Mutational analysis of a nanobody designed against bacterial glutamate racemase

The site chosen on bacterial glutamate racemase poses a problem of mixed chemistry. Its helices and loops place a phenylalanine and a proline among several lysines, a histidine and an aspartate. A binder must therefore cover nonpolar surface while accommodating charged and polar groups that are costly to remove from water. The structures and binding effects described here are all computed, not measured.

Target sequence: MNEFPIGIFDSGVGGLTILNSISKVLPNENIIYLSDNINSPYGEKSNQKIEKICYHNSNFLIQKKCKLIVVACNTATTNCINKLRLDFKVPFVGVEPAIKPASFKTKSGKIGVLATTGTLKSKLFNITSNKHTNDISVIEENADELVKLIECGIFEGEKLNSVLIRHLKPMIKMGIDQLVLGCTHFPLISREIKKILPKEINVLESSKAVATQTKAIIEKFNFMNPSGSGKKVFYCNGSTKTLNKILNHKFDVIKI

Starting nanobody sequence: QVQLVESGGGLVQAGGSLRLSCAASGFTFSAGNMHWYRQAPGKEREWVAAIRARLGKTHYADSVKGRFTISRDNAKNTVYLQMNSLKPEDTAVYYCNVRIIDEFDEVYEYWGQGTQVTVSS

Backbone model:
Amino acid sequence: MNEFPIGIFDSGVGGLTILNSISKVLPNENIIYLSDNINSPYGEKSNQKIEKICYHNSNFLIQKKCKLIVVACNTATTNCINKLRLDFKVPFVGVEPAIKPASFKTKSGKIGVLATTGTLKSKLFNITSNKHTNDISVIEENADELVKLIECGIFEGEKLNSVLIRHLKPMIKMGIDQLVLGCTHFPLISREIKKILPKEINVLESSKAVATQTKAIIEKFNFMNPSGSGKKVFYCNGSTKTLNKILNHKFDVIKI
Amino acid sequence: QVQLVESGGGLVQAGGSLRLSCAASGFTFSAGNMHWYRQAPGKEREWVAAIRARLGKTHYADSVKGRFTISRDNAKNTVYLQMNSLKPEDTAVYYCNVRIIDEFDEVYEYWGQGTQVTVSS
């Protein structure tokens, strides 16, 4: 039980930002990562499709004996996490946009959220946002096309920058002082985002909070593996090209 | 360790006034974003007013603008809600709320136990 791995799944490479943060706070824990590349992207799929995908991926990780499952996708979390918690015996950790700290830190009273359609339409996102933004303006940008670029291995260059400018400039003009990266993919391009943003705009993402929550749940259930080697195993059910590129070809990706 | 203790509730006739107090301890008072919420019987808890930590900016729900005033006294670690021109619709349990943030950007939320305000016609 304690020696069993933490499971992580995402539609593609976005969950690597979550894996990296978890590894920093839990360096001895073994991790199984599932890249559900065939079904990428999640952000434009119906709730019914996302639910079936999340159940399938959760069952895969359960059969690999994962003691805890991290849903490393904002879209999957906001649409599925409550049902997964009811139907499975292992604890689940999700990724929520960093609305709470953005709402707390704003001085201008205006925050930006860069996210997918599936996240922005979700019930959980809207309940959380409404609870914490009574008195501030939330400027939402649907950035489904950014996820597609990242999954194609585009992390820099003119094509990416032109898309970023189109999404960021309106929010800058509106006077945001906090930008929430509401998708686990977007930290992979945070350097390019920060080049476009004025220095006064703070960029928030959720990977550290997810890692902290994962550690807290592992401790709560006494699932710590202090003698573990920190082994990481990667599975992918489609193209491995972008995943291998980010991993610098340092890990074997098992195609399934 | 964070404590919020409300006082000042009671029975008042429509058009009257009450001042609610919230004594705070267990955190750096000037660093907290302070709120008032209320919950009428059979209804969901609703936000009423906020006073933000650093600049002291105040914000109000539309239903109470111009009638209610939130303020803070940093020397006494106390937040107030001055309620004027009270209406029967203002009848509720009033809750003090604080949000604080740690060095890891985790936002913690704490509530008082509430104080009953009853406005009779």

Residues are numbered sequentially along each chain, without an antibody numbering scheme, and all mutations are in the binder. In the starting model, binder N33 in CDR1 rests on target F104, and R52 in CDR2 hydrogen-bonds to the backbone of target S103. Binder W47 and H59 lie against the target loop carrying D135. CDR3 covers the helix from target K100 to K105 and forms salt bridges with target K105 and K131. Each variant is built from the best design so far, the incumbent, and compared with it.

(1) N33H/H35Y alters CDR1, where N33 packs on target F104 and H35 has no steady contact. The pair is of interest because it is predicted to improve binding. H33 keeps the packing and adds a hydrogen bond to the F104 backbone, while Y35 packs on target D135 and hydrogen-bonds to it. The longer tyrosine probably reaches a partner that histidine cannot, although either mutation could account for the gain. This variant becomes the incumbent.

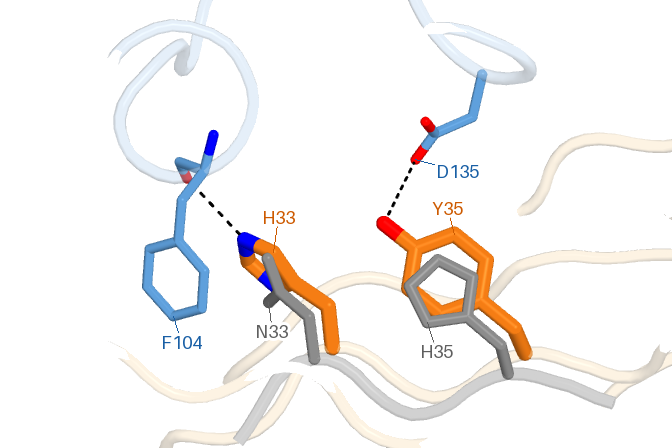
N33H/H35Y beside target F104 and D135, with old side chains in gray, new ones in orange and target residues in blue. These views use one predicted model apiece and draw its polar contacts as dashes; only those that persist from model to model count as bonds in the text.

(2) I101Q/D105S replaces two CDR3 residues. I101 packs on target P101, F104 and K105, and D105 forms a salt bridge with that same lysine. As for this pair, the binder ends up with far weaker predicted binding, and the incumbent stays. The model cannot place the variant reliably. Putting an amide on a nonpolar patch and removing a charge pair are both plausible causes.

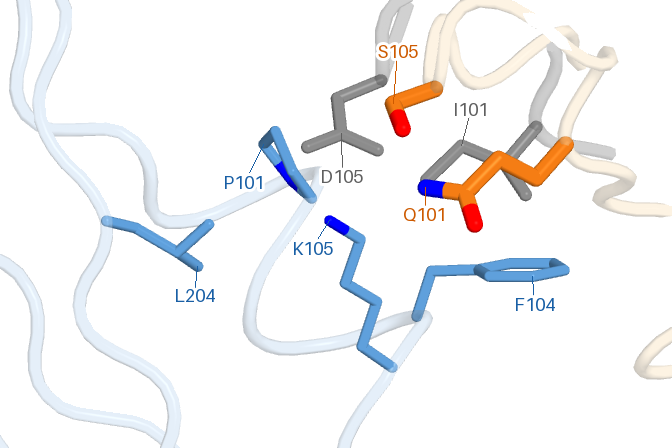
I101Q/D105S with target P101, F104, K105 and L204.

(3) R99S/I101W also lies in CDR3. In the incumbent, R99 packs on target F104 and hydrogen-bonds to the backbone of target K131, while I101 covers target P101, F104 and K105. Given these mutations, the variant is expected to fall far short of the incumbent in binding and is dropped. No dependable binding geometry emerges. Serine is probably too short to do the work of arginine, and tryptophan may be too bulky for the space that isoleucine occupies.

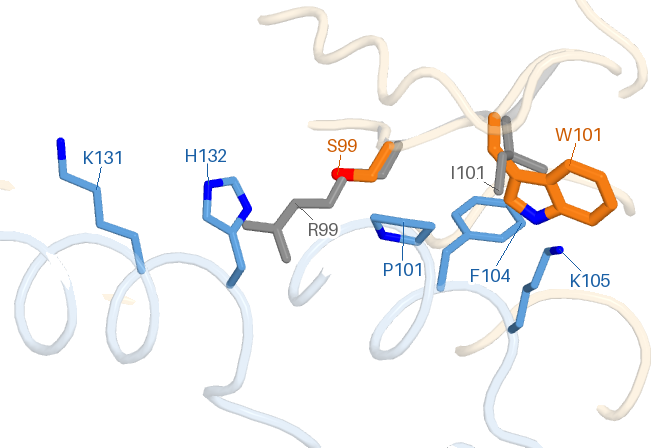
R99S/I101W laid onto the incumbent's pose, with target P101, F104, K105, K131 and H132.

(4) I100T/E109D changes CDR3 residues at the margin of the interface. I100 only grazes target F104, and E109, paired with target K131 at the start, now just brushes target H132. All told, this variant is predicted to bind more strongly and becomes the incumbent. T100 remains marginal, whereas D109 hydrogen-bonds to H132. The shorter acid may position its carboxylate better, but the bond does not persist in later models and threonine may also contribute.

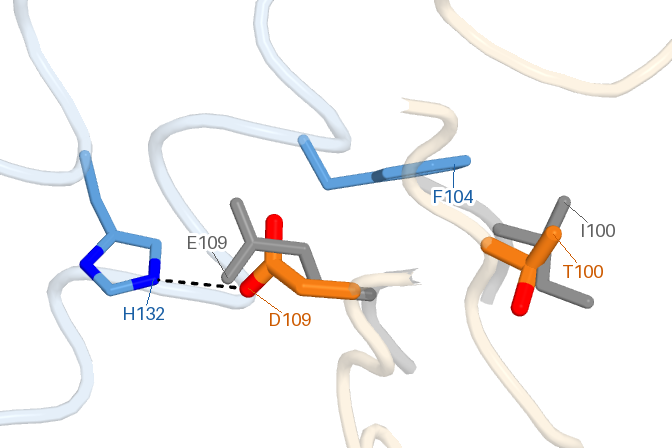
I100T/E109D with target F104 and H132.

(5) H33N/I101V restores the original CDR1 asparagine and shortens a CDR3 side chain. H33 packs on target F104 and bonds to its backbone, and I101 spans target P101, F104 and K105. The combination likely disfavors complex formation, by a large predicted margin, and is not retained. The variant's placement is uncertain. Both mutations shrink residues that meet F104, so they may together leave its ring poorly covered.

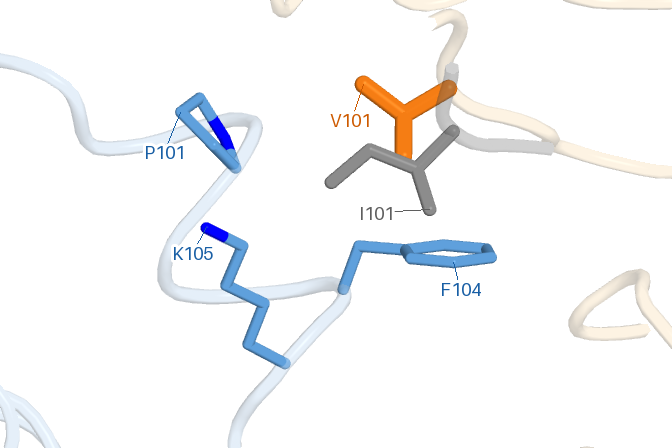
I101V with target P101, F104 and K105.

(6) R54G/L55G removes two side chains from CDR2. Neither has a steady target contact in the incumbent, although R54 lies near the like-charged target K107 in the starting model. The upshot is that the variant is predicted to bind better, and it becomes the incumbent. The glycines make no steady contact either, so direct interactions do not explain the gain. Less positive charge near the target's lysines, or greater freedom of the loop backbone, might be responsible.

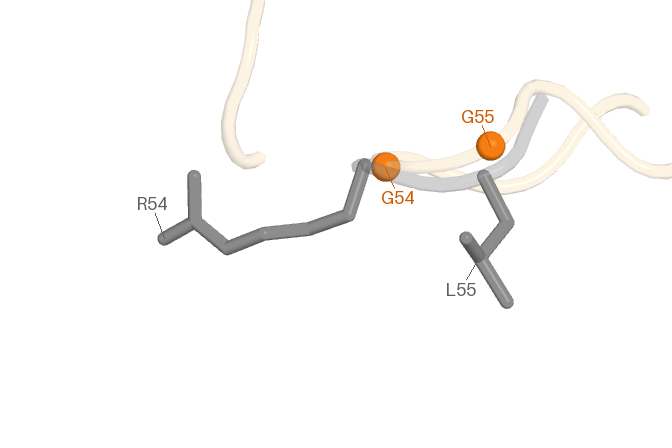
R54G/L55G, with no target residue close enough to be drawn.

(7) A50P/D109I combines mutations in CDR2 and CDR3. A50 packs on target D135, and D109 now contacts target H132 only lightly. The pair merits attention because it is predicted to impair binding severely, leaving the incumbent in place. P50 still packs on D135 and I109 packs on H132, but the hydrogen bond from binder R99 moves from the backbone of target K131 to that of H132. Losing the acid may displace the arginine, or proline may distort the start of CDR2.

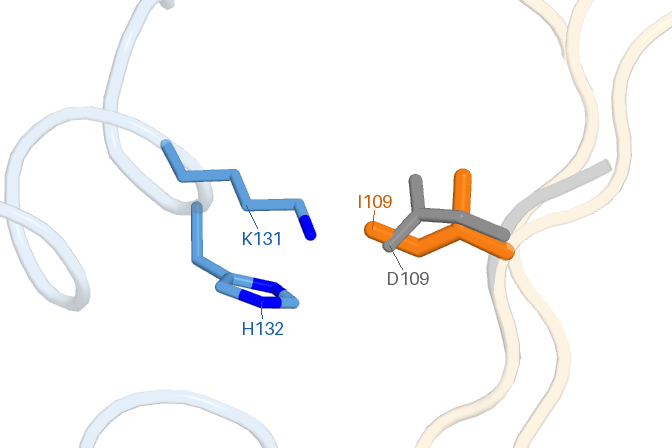
D109I with target K131 and H132.

(8) Y35N/I101L replaces the CDR1 tyrosine that packs on and bonds to target D135, along with the CDR3 isoleucine that covers target P101, F104 and K105. Here the binder ends up binding worse in the prediction, and the incumbent is kept. N35 has no steady contact, presumably because it is too short. L101 retains F104 and K105 but loses P101. Leucine and isoleucine are isomers, so this suggests that the position of the branch matters for covering the patch.

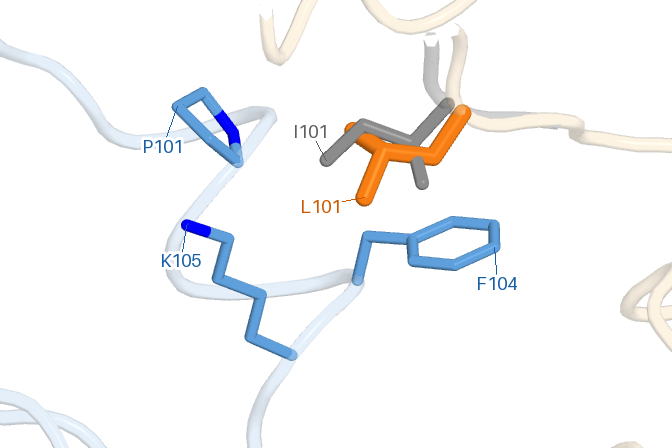
I101L with target P101, F104 and K105.

(9) R99S/T100D changes adjacent CDR3 residues. R99 lies on target F104 and bonds to the target K131 backbone, while T100 scarcely reaches F104. With these mutations, the variant is expected to bind far less well than the incumbent and is discarded. The model again finds no trustworthy arrangement. R99S is shared with variant 3, which points to loss of the arginine, although an effect of the new aspartate cannot be excluded.

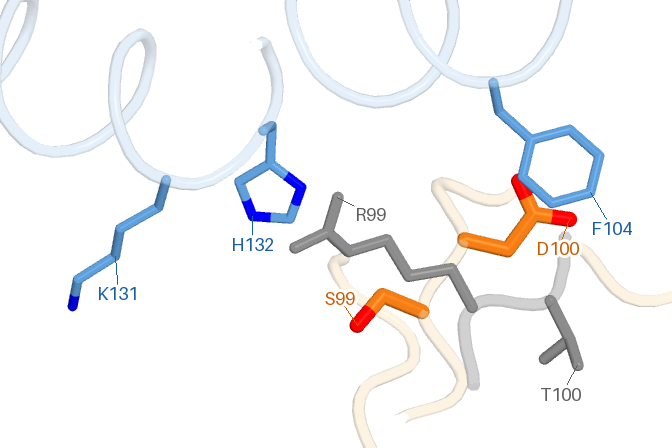
R99S/T100D laid onto the incumbent's pose, with target F104, K131 and H132.

(10) I101V/V107I effectively moves a methyl group between CDR3 positions. I101 packs on target P101, F104 and K105, and V107 on target K100 and P101. Overall, the variant is predicted to bind much more weakly and is not carried forward. V101 contacts only F104. I107 keeps the contacts of valine, adds F104 and forms a backbone hydrogen bond to K100. However, binder R99 loses its bond to target K131, and binder D105 its salt bridge to target K105. The loop probably reseats at the expense of these polar contacts.

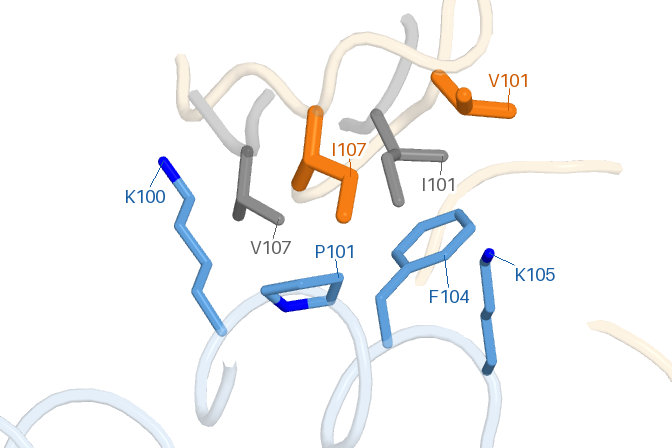
I101V/V107I with target K100, P101, F104 and K105.

(11) R52E/T100P reverses a charge in CDR2 and places proline in CDR3. R52 hydrogen-bonds to the backbone of target S103 and F104 and forms a salt bridge with target D135, whereas T100 is peripheral to F104. The pair likely disfavors complex formation strongly, so the incumbent stands. No well-defined complex is obtained. Glutamate cannot donate hydrogen bonds to backbone carbonyls and would be expected to repel D135, while proline may also strain CDR3.

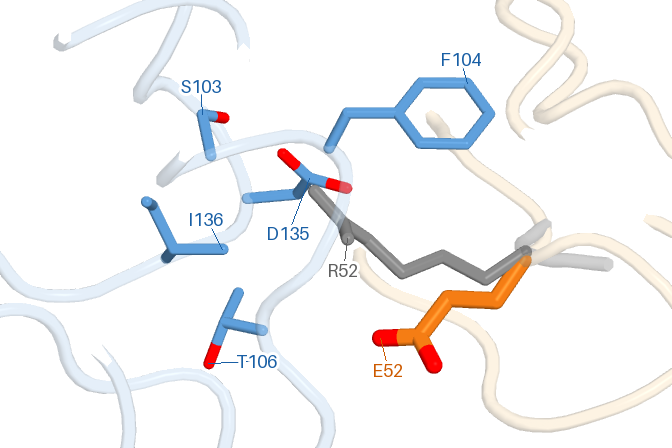
R52E laid onto the incumbent's pose, with target S103, F104, T106, D135 and I136.

(12) D105L/D109Y removes two CDR3 acids, the first paired with target K105 and the second lightly touching target H132. The net result is a variant predicted to bind far worse, and it is set aside. L105 only skims target P101, K105 and L204. Y109 packs on target K100 and H132 and hydrogen-bonds to the latter, and binder V107 gains contact with target F104. As in variant 7, binder R99 switches from the target K131 backbone to that of H132. The added contacts apparently do not compensate for the lost salt bridge and the shifted arginine.

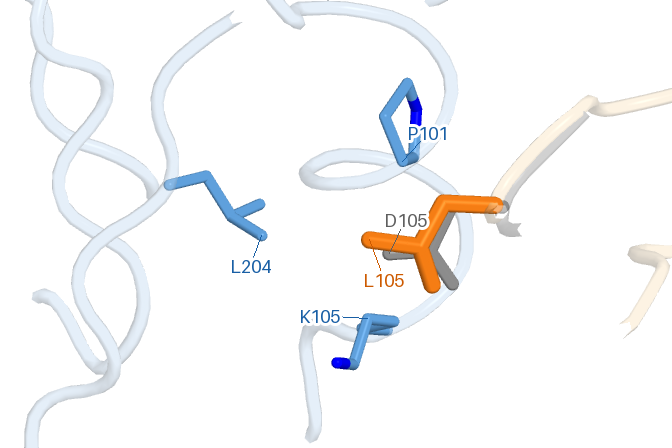
D105L with target P101, K105 and L204.

(13) R52N/R99D replaces arginines in CDR2 and CDR3. R52 engages target S103, F104 and D135, and R99 engages target F104 and K131. This pair is informative because it is predicted to weaken binding greatly, and the incumbent is unchanged. The model offers no reliable placement. Both replacements are short, and probably neither can reproduce the reach and hydrogen-bond donation of arginine.

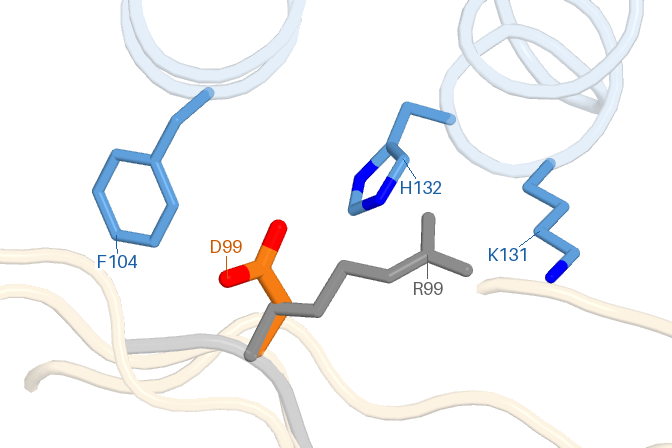
R99D laid onto the incumbent's pose, with target F104, K131 and H132.

(14) A31G/Y35K alters CDR1, where A31 grazes target F104 and Y35 packs on and bonds to target D135. In this case the binder ends up with much poorer predicted binding, and the variant is not kept. G31 remains marginal, and K35 bonds to target N134 instead of pairing with D135. Binder H59 gains a bond to the D135 backbone, but W47 loses its packing on D135, and R99 trades target K131 for H132. The tyrosine ring may organize this region in a way that flexible lysine cannot, though glycine could also contribute.

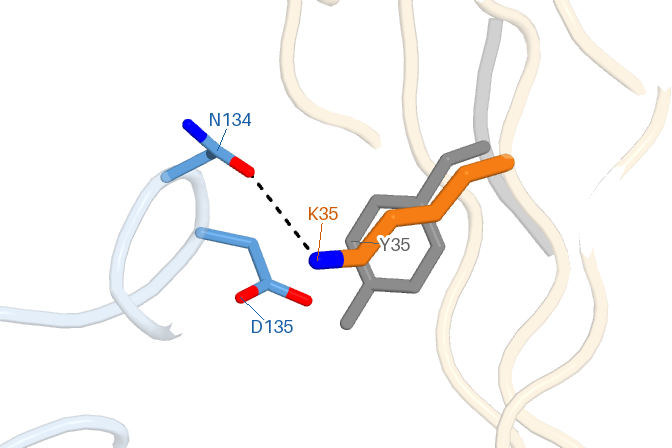
Y35K with target N134 and D135.

The best design is variant 6, which carries N33H/H35Y/R54G/L55G/I100T/E109D. It is predicted to bind far better than the starting nanobody, and its interface is modelled with confidence.

Final nanobody sequence: QVQLVESGGGLVQAGGSLRLSCAASGFTFSAGHMYWYRQAPGKEREWVAAIRAGGGKTHYADSVKGRFTISRDNAKNTVYLQMNSLKPEDTAVYYCNVRTIDEFDEVYDYWGQGTQVTVSS

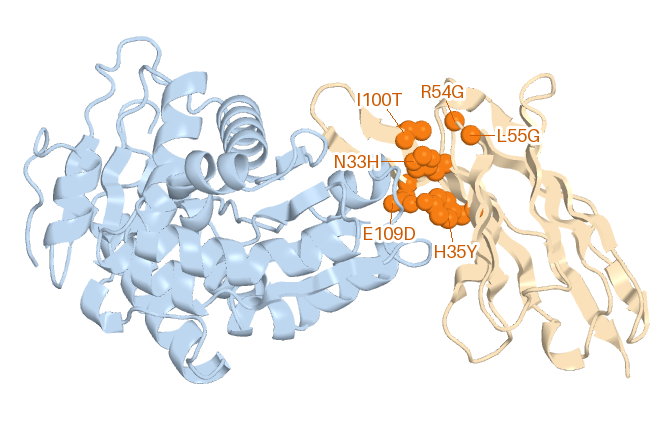
The final complex, with the target in pale blue, the binder in pale orange and side chains that differ from the start as orange spheres.

The predictions favor a binder that surrounds target F104 and satisfies the polar groups nearby. On the helical face, they favor isoleucine at binder position 101 to span target P101, F104 and K105, supported by histidine at 33, valine at 107 and an aspartate at 105 that pairs with the target lysine. Long hydrogen-bond donors suit the exposed backbone, with binder R52 reaching target S103 and F104, and binder R99 reaching target K131. Target D135 is best served by that same R52 and by tyrosine at binder position 35, with binder W47, A50 and H59 packed around it. In the final model, binder Y37 also bonds to target N134, and binder K57 to the backbone of target K107.

At the margins, the predictions favor glycines at binder positions 54 and 55, threonine at 100 and aspartate at 109. They disfavor replacing R52, R99, Y35 or I101, even with a close relative of isoleucine, and trading the CDR3 aspartates for larger nonpolar or aromatic side chains. Extra contacts are not favored when they come with loss of the bond from binder R99 to target K131. Because every variant changes a pair of residues, these preferences for individual positions remain inferences.